The target is a CobQ/CobB/MinD/ParA nucleotide binding domain-containing protein from Pseudomonadota.

Target sequence: MPVICVASAKGGVGKTTLAVNLAALAADDNANALIIDLDPQRSAADWRTVRTAGRPLPRVAAATVDQLPELLAAAKAEGLNLVVLDTPPHATGEIFEAARLSDLVLIPVRPAVLDLRSAGRTLDGVAAMGKPYAVVLNACPTTGRGEAGVVRESREALAPHPVAPVALTQRAALQHAMIDGRAVHEYEPGGKAAAEMRDLYTWTRGKLTKW

Starting minibinder sequence: MTVDQMKQVLNIMLDEYAEEHGGELTEDDKQAFIDKNNKLFKTFFDENGVIIGYIEKDADGKYVVVFKPQ

Computed backbone of the complex, before any changes:
Amino acid sequence: MPVICVASAKGGVGKTTLAVNLAALAADDNANALIIDLDPQRSAADWRTVRTAGRPLPRVAAATVDQLPELLAAAKAEGLNLVVLDTPPHATGEIFEAARLSDLVLIPVRPAVLDLRSAGRTLDGVAAMGKPYAVVLNACPTTGRGEAGVVRESREALAPHPVAPVALTQRAALQHAMIDGRAVHEYEPGGKAAAEMRDLYTWTRGKLTKW
Amino acid sequence: MTVDQMKQVLNIMLDEYAEEHGGELTEDDKQAFIDKNNKLFKTFFDENGVIIGYIEKDADGKYVVVFKPQ
Repeated sequence: MPVICVASAKGGVGKTTLAVNLAALAADDNANALIIDLDPQRSAADWRTVRTAGRPLPRVAAATVDQLPELLAAAKAEGLNLVVLDTPPHATGEIFEAARLSDLVLIPVRPAVLDLRSAGRTLDGVAAMGKPYAVVLNACPTTGRGEAGVVRESREALAPHPVAPVALTQRAALQHAMIDGRAVHEYEPGGKAAAEMRDLYTWTRGKLTKW
Repeated sequence: MTVDQMKQVLNIMLDEYAEEHGGELTEDDKQAFIDKNNKLFKTFFDENGVIIGYIEKDADGKYVVVFKPQ
């Protein structure tokens, strides 16, 4: 049973959006997917309550990090195929405990100087644990040479930390889907946001040896 | 996770914690860090409840976690 930890140093960087979209894509790929919502804000749990009864997957369980070993053991015993951990923000013991219990850590970061700086301690801590991990550049600009320059500069500033080859563009469809209790591929299946998220899902799946 | 990996993680957390406290930690601040992180990682006390993890300053004035002994 693969466990993906979605971790961020800072709130509002798209952590929950990433968690729900990956879990919903896995559910469409015939996974019994669970999100464990570890964030006190309960954004993933709230998303689950808005989601229609005709879409039973992904499941969402709100918990604290103290409960995580027992919940992971129970999920494995029930035959779940994927768990996504939606962590609290900041470089805290809670993030590092969740990362310790995971097979892969994804760290969404905006391509902005303050956001890149604030991610450093979280990245260094995950790297020090010897966990497979990657930065996911999120809310990237949509067009222009300045956009390509910003993404390239962000990758250089994050070196030697691994960065996912798929960058997520800032798109209104991601926010609209979240409000509607949907994944972006369910909200706008032919859209560019859905295409980017599918590419990220495929790449993420390739990083796991047991999917 | 190895002891060395855990120590590196704890030192990263301690560096951020010290920065949030203006660069200087009181003995109460140090104890609060130890208690919170021992609850999660169980690294500052041995099986008999004897303290084995400490917060010290290094030669550069930076706070670090040190394990003694065993």

All structures here are computed, and every effect on binding is a prediction rather than a measurement.

## Mutant 1: F41L

The verdict on F41L is a large gain in predicted binding. In the binder's second helix, F41 lies against target G93 and E97, while the smaller leucine reaches only E97. Nearby, binder L40 picks up target V65 and binder F44 picks up target R100, so the benefit may come from how the whole helix settles. F41L is carried forward.

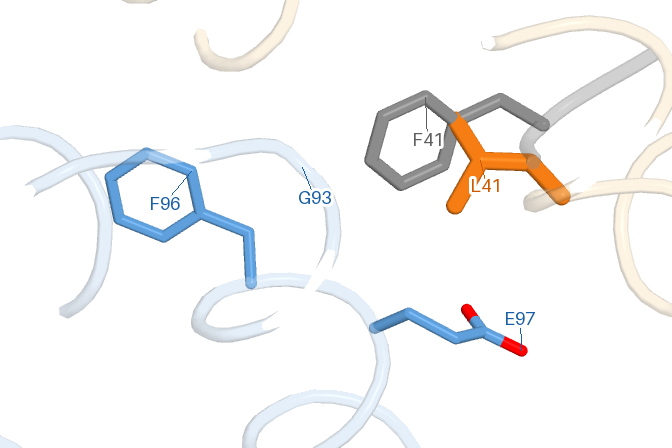
F41L beside target G93, F96 and E97, with the old side chain gray, the new one orange and target residues blue. Here and below, any dashes link polar atoms that lie close in one sampled model; only those that persist from model to model count as bonds in the text.

## Mutant 2: Q5F, E47Y

According to the model, Q5F with E47Y likely diminishes binding sharply. Binder Q5, in the first helix, only grazes target A128, M129 and G130, and binder E47, in the second, grazes target R100. The mutant cannot be placed reliably on the target. Either aromatic ring may be too bulky for its spot, and neither is kept.

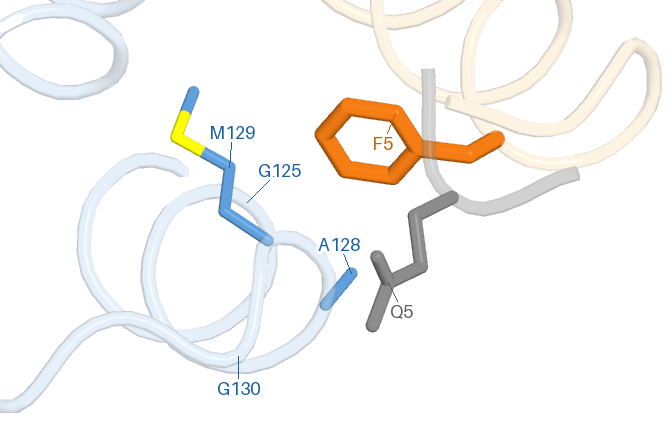
Q5F with target G125, A128, M129 and G130.

## Mutant 3: E19I, K36Y

Together, E19I and K36Y are predicted to weaken binding. Binder E19 trades its salt bridge with target R121 for a faint touch, and binder K36 trades its salt bridge with target E94 for a hydrogen bond. Binder E16 now pairs with R121, but apparently does not make up for the lost charge pairing. Both mutations are dropped.

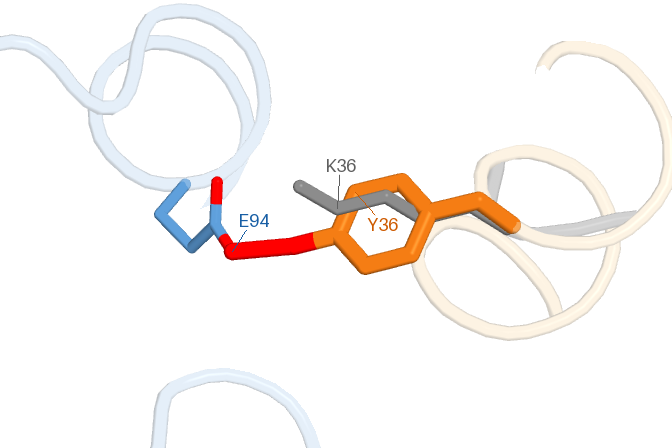
K36Y next to target E94.

## Mutant 4: L41F, E56K

Relative to the best design so far, L41F with E56K is expected to benefit binding. The restored phenylalanine covers target G93, F96 and E97, where leucine meets only E97. Position 56, on the binder's first strand, has no lasting contact with the target as either residue.

This mutant becomes the best design so far. It differs from the start only by E56K, which points to the lysine as the source of its advantage over the start, though no direct contact explains why.

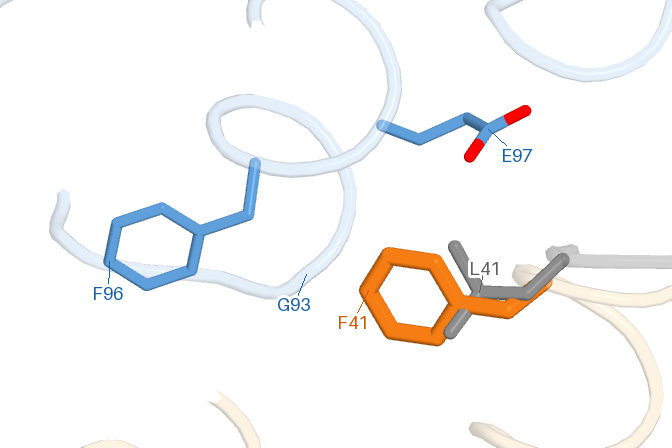
L41F among target G93, F96 and E97.

## Mutant 5: V9I, M13E, N37T, L40N

Predicted binding with V9I, M13E, N37T and L40N falls far behind the best design so far. Before mutation, binder V9 rests on target F96 and M129, binder M13 on target T92, G93 and F96, and binder L40 on target V65, G93 and E94. Binder N37 just reaches G93. The mutant has no dependable placement and is discarded. Polar groups at 13 and 40 plausibly spoil the packing, although neither is tested alone.

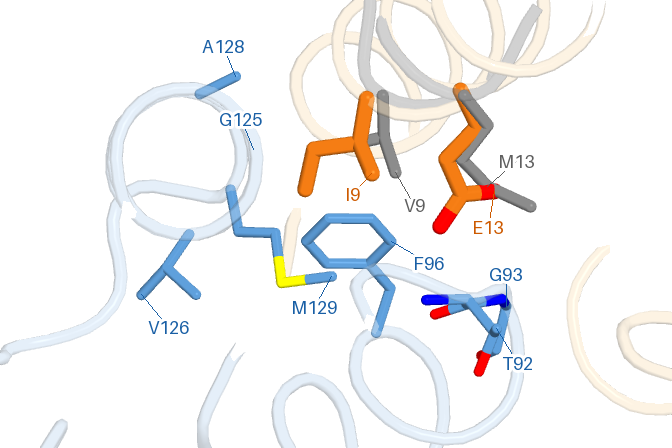
V9I and M13E laid onto the earlier design's pose, near target T92, G93, F96 and M129.

## Mutant 6: Q8R, A59D

For Q8R with A59D, the computed verdict is a roughly equivalent binder. Binder Q8 brushes target A128, whereas arginine hydrogen bonds to its backbone, and binder E16 adds a hydrogen bond to target T92. Binder loop position 59 stays out of steady contact. The new bonds may do little more than replace bonds to water, and the mutations are not kept.

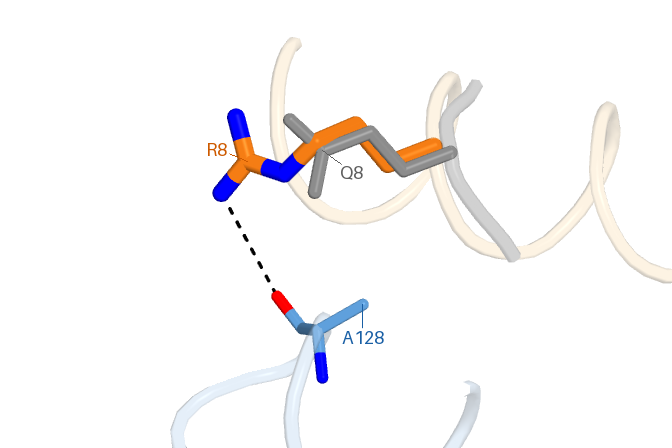
Q8R beside target A128.

## Mutant 7: I51M

The model suggests that I51M greatly diminishes binding. Neither side chain at this position in the binder's first strand holds a contact with the target. Elsewhere, binder F44 loses target R100 while binder Q8 settles onto target A128. The effect looks indirect: the branched isoleucine, well suited to a strand, may support the fold that presents F44. I51 stays.

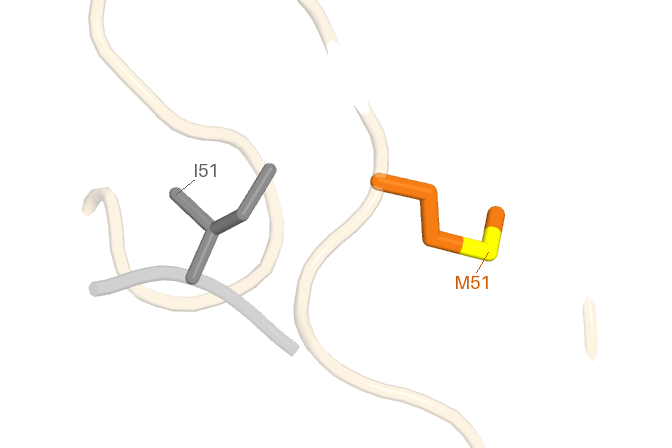
I51M with the old binder laid onto the new pose and no target residue close enough to draw.

## Mutant 8: Q8G, E16L, E19A, L40A

Combining Q8G, E16L, E19A and L40A severely weakens predicted binding. The binder gives up the glutamates at 16 and 19 that face target R121, and most of the leucine lying on target V65, G93 and E94. Glycine at 8, near target A128, may also loosen the first helix. No convincing complex emerges, the causes cannot be separated, and the set is dropped.

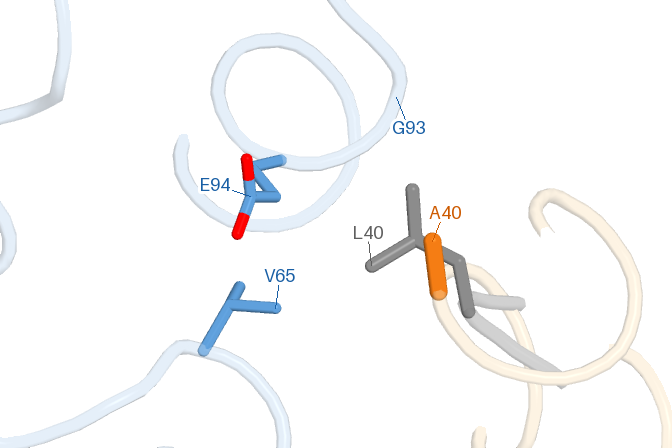
L40A with target V65, G93 and E94.

## Mutant 9: K39R, F41K, T43A, I51E

Against the best design so far, K39R, F41K, T43A and I51E are expected to be highly detrimental to binding. The model finds no trustworthy arrangement. F41K puts a charge where the binder's ring covers target G93, F96 and E97, and I51E puts one at a position already sensitive to methionine. Either could be responsible. Binder K39 has no stable target contact to lose, and binder T43 only skims target P69 and R100. None of the mutations is kept.

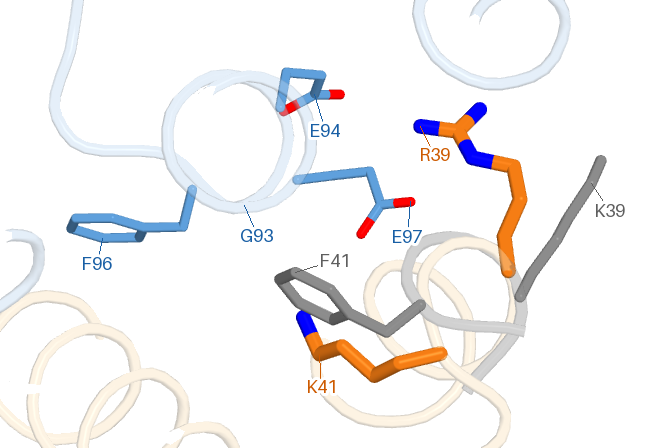
F41K and K39R laid onto the earlier design's pose, near target G93, E94, F96 and E97.

## Mutant 10: V9W

Modelled binding by the V9W mutant trails the best design so far by a wide margin. Tryptophan keeps valine's contacts with target F96 and M129 and adds G125, while binder Q5 and E16 gain hydrogen bonds to the target's A128 backbone and T92, respectively. However, binder I12 loses target R121 and D124, and binder F41 loses target F96. The large ring seems to prop the surrounding interface apart, so valine stays.

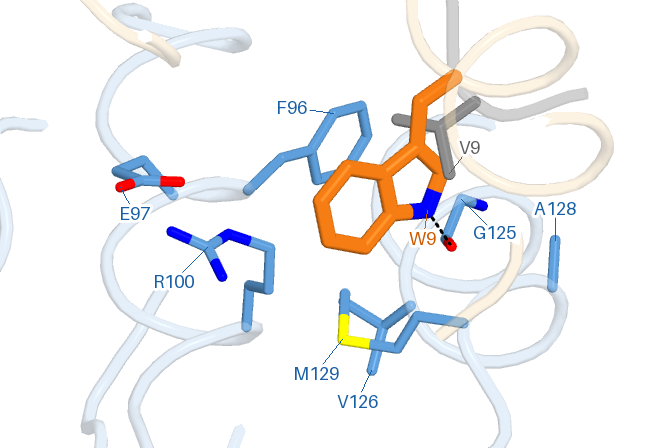
V9W among target residues including F96, G125 and M129.

## Mutant 11: I12V, E20M, L40A, F44L

With I12V, E20M, L40A and F44L, the prediction is a badly impaired binder. Side chains shrink at binder 12 (against target R121 and D124), 40 (against target V65, G93 and E94) and 44 (against target R100). Binder E20 has no regular partner on the target. The combined loss of packing may be why the mutant finds no well-defined position, and it is set aside.

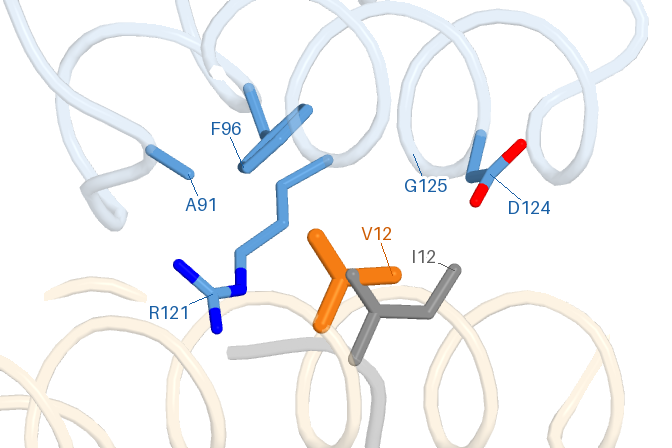
I12V near target F96, R121, D124 and G125.

## Mutant 12: D28E, T43A

Going by the model, D28E with T43A likely reduces binding substantially. Both lie in the binder's second helix, where position 28 makes no consistent target contact. Position 43 shifts its light touch from target P69 and R100 to E97 and R100. Binder V9 also loses target M129, and binder F41 loses target F96, suggesting a poorer overall fit that cannot be assigned to either mutation. Both are dropped.

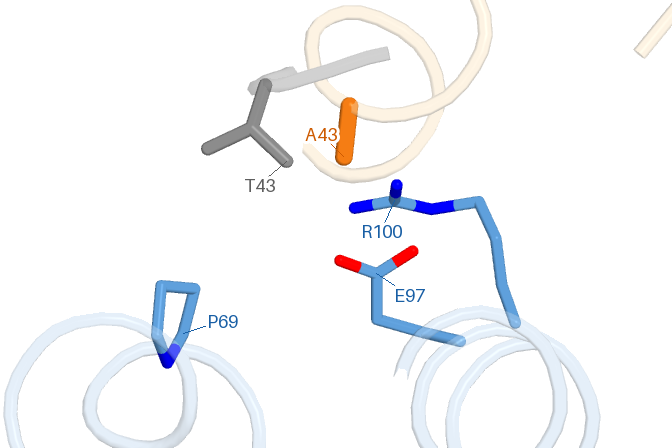
T43A with target P69, E97 and R100.

## Mutant 13: Q8K, D29L, K36R, L40I

Q8K, D29L, K36R and L40I together strengthen predicted binding. Binder R36 preserves the salt bridge to target E94, and binder I40 keeps target G93 and E94 while exchanging V65 for E97. Binder position 8 still only grazes target A128, and position 29 has no persistent contact. A better fit along the target's acidic stretch is plausible, but no single mutation can take the credit. All four are carried forward.

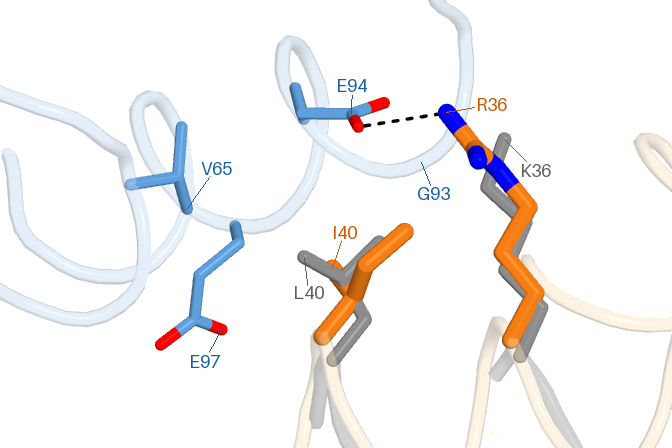
L40I and K36R beside target V65, G93, E94 and E97.

## Mutant 14: E16D

Compared with the best design so far, E16D is expected to be about neutral for binding. The shorter aspartate in the binder's first helix still lies against target R121 and adds a salt bridge to it. Binder D15 and E19 already pair with that arginine, which may leave little to gain. E16 is retained.

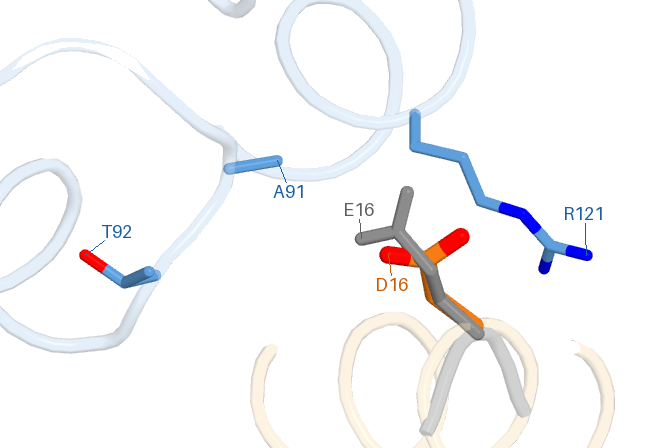
E16D near target A91, T92 and R121.

## Mutant 15: I12T, M13S, E19Q, T43Y

Computed binding with I12T, M13S, E19Q and T43Y drops far below that of the best design so far. Small polar residues replace binder I12, which rests on target R121 and D124, and binder M13, which rests on target T92, G93 and F96. E19Q removes a charge facing target R121, and T43Y adds bulk by target P69. Any of these could explain why the mutant's placement is uncertain, and none is kept.

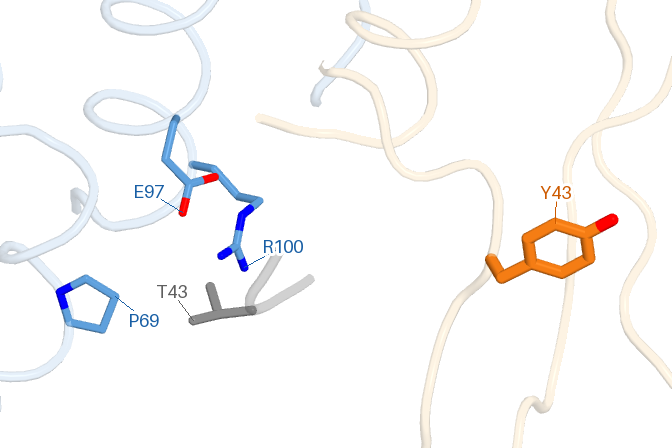
T43Y laid onto the earlier design's pose, near target P69, E97 and R100.

## Mutant 16: E16L, F44V

The verdict on E16L with F44V is much poorer predicted binding. Binder position 16 still meets target R121 and binder position 44 still meets target R100, so the contacts alone do not explain it. An acid or an aromatic face may suit these arginines better than an aliphatic group does. The pair is dropped.

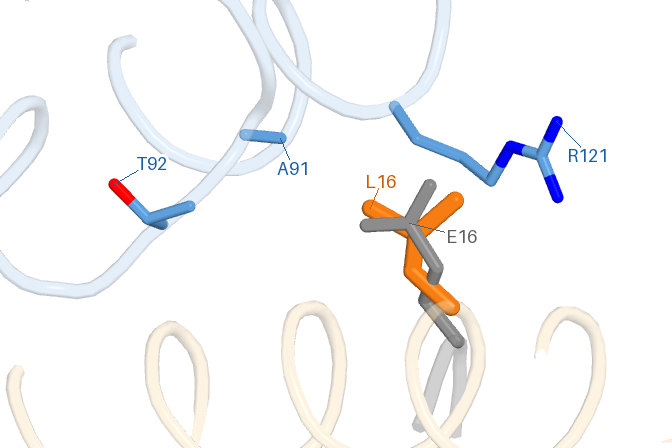
E16L with target A91, T92 and R121.

## Mutant 17: R36K, I40L, I51M, K56E

The model indicates that R36K, I40L, I51M and K56E likely diminish binding greatly. Binder K36 keeps the salt bridge to target E94, but binder L40 holds only target G93, losing E94 and E97. Binder F41 loses target F96, and binder F44 loses target R100. Strand positions 51 and 56 still lack steady target contacts. The loss at F44 echoes I51M alone, though the reversions may contribute too. The mutant is not adopted.

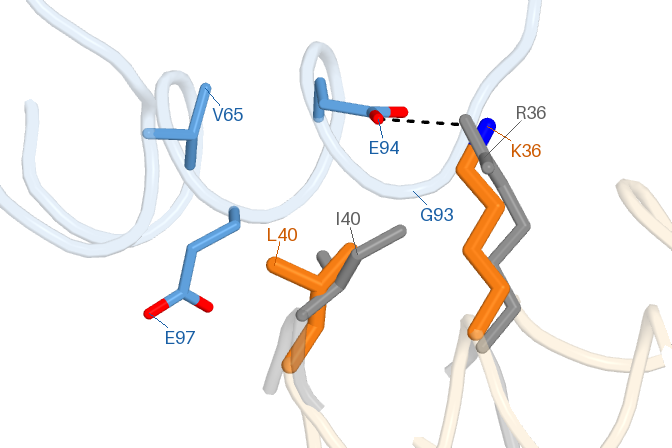
I40L and R36K beside target V65, G93, E94 and E97.

## The resulting design

Mutant 13 is the best overall, with far better predicted binding than the start and a confidently modelled interface. It carries Q8K, D29L, K36R, L40I and E56K.

Final sequence: MTVDQMKKVLNIMLDEYAEEHGGELTEDLKQAFIDRNNKIFKTFFDENGVIIGYIKKDADGKYVVVFKPQ

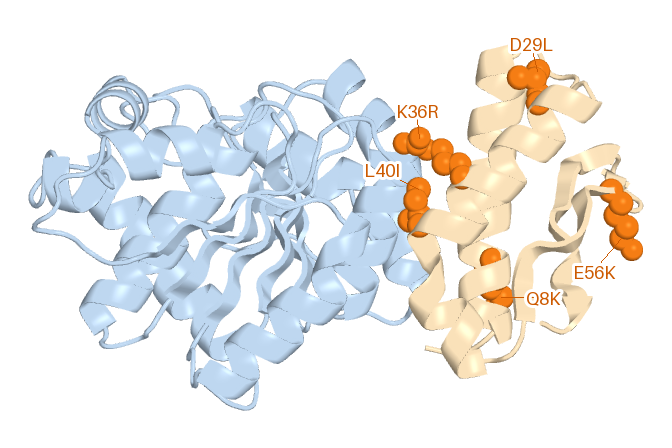
The final complex, with the target pale blue, the binder pale orange and side chains that differ from the start as orange spheres.

## What this target wants

The predictions favor a closely fitted hydrophobic patch around target G93 and F96. The binder's first helix supplies a compact V9 against target F96 and M129, with M13 against target T92, G93 and F96 and I12 against target R121 and D124. The second helix supplies I40 and F41 along target G93 to E97, and F44 on target R100. Leucine is also workable at 40 and 41.

Around that patch, the predictions favor complementary charges: acids at binder 15, 16 and 19 facing target R121, with either aspartate or glutamate at 16, and arginine or lysine at binder 36 facing target E94. They also favor keeping binder T43 by target P69, along with binder I51 and K56, which appear to act indirectly.

The clearest things to avoid are tryptophan at binder 9 and methionine at 51, each predicted to be very costly alone. Combined mutants also argue against polar replacements at 12, 13, 40 and 41, smaller side chains at 40 and 44, and the pair of aromatics at 5 and 47. Extra hydrogen bonds and salt bridges bring no clear predicted gain here, so preserving the existing packing comes first.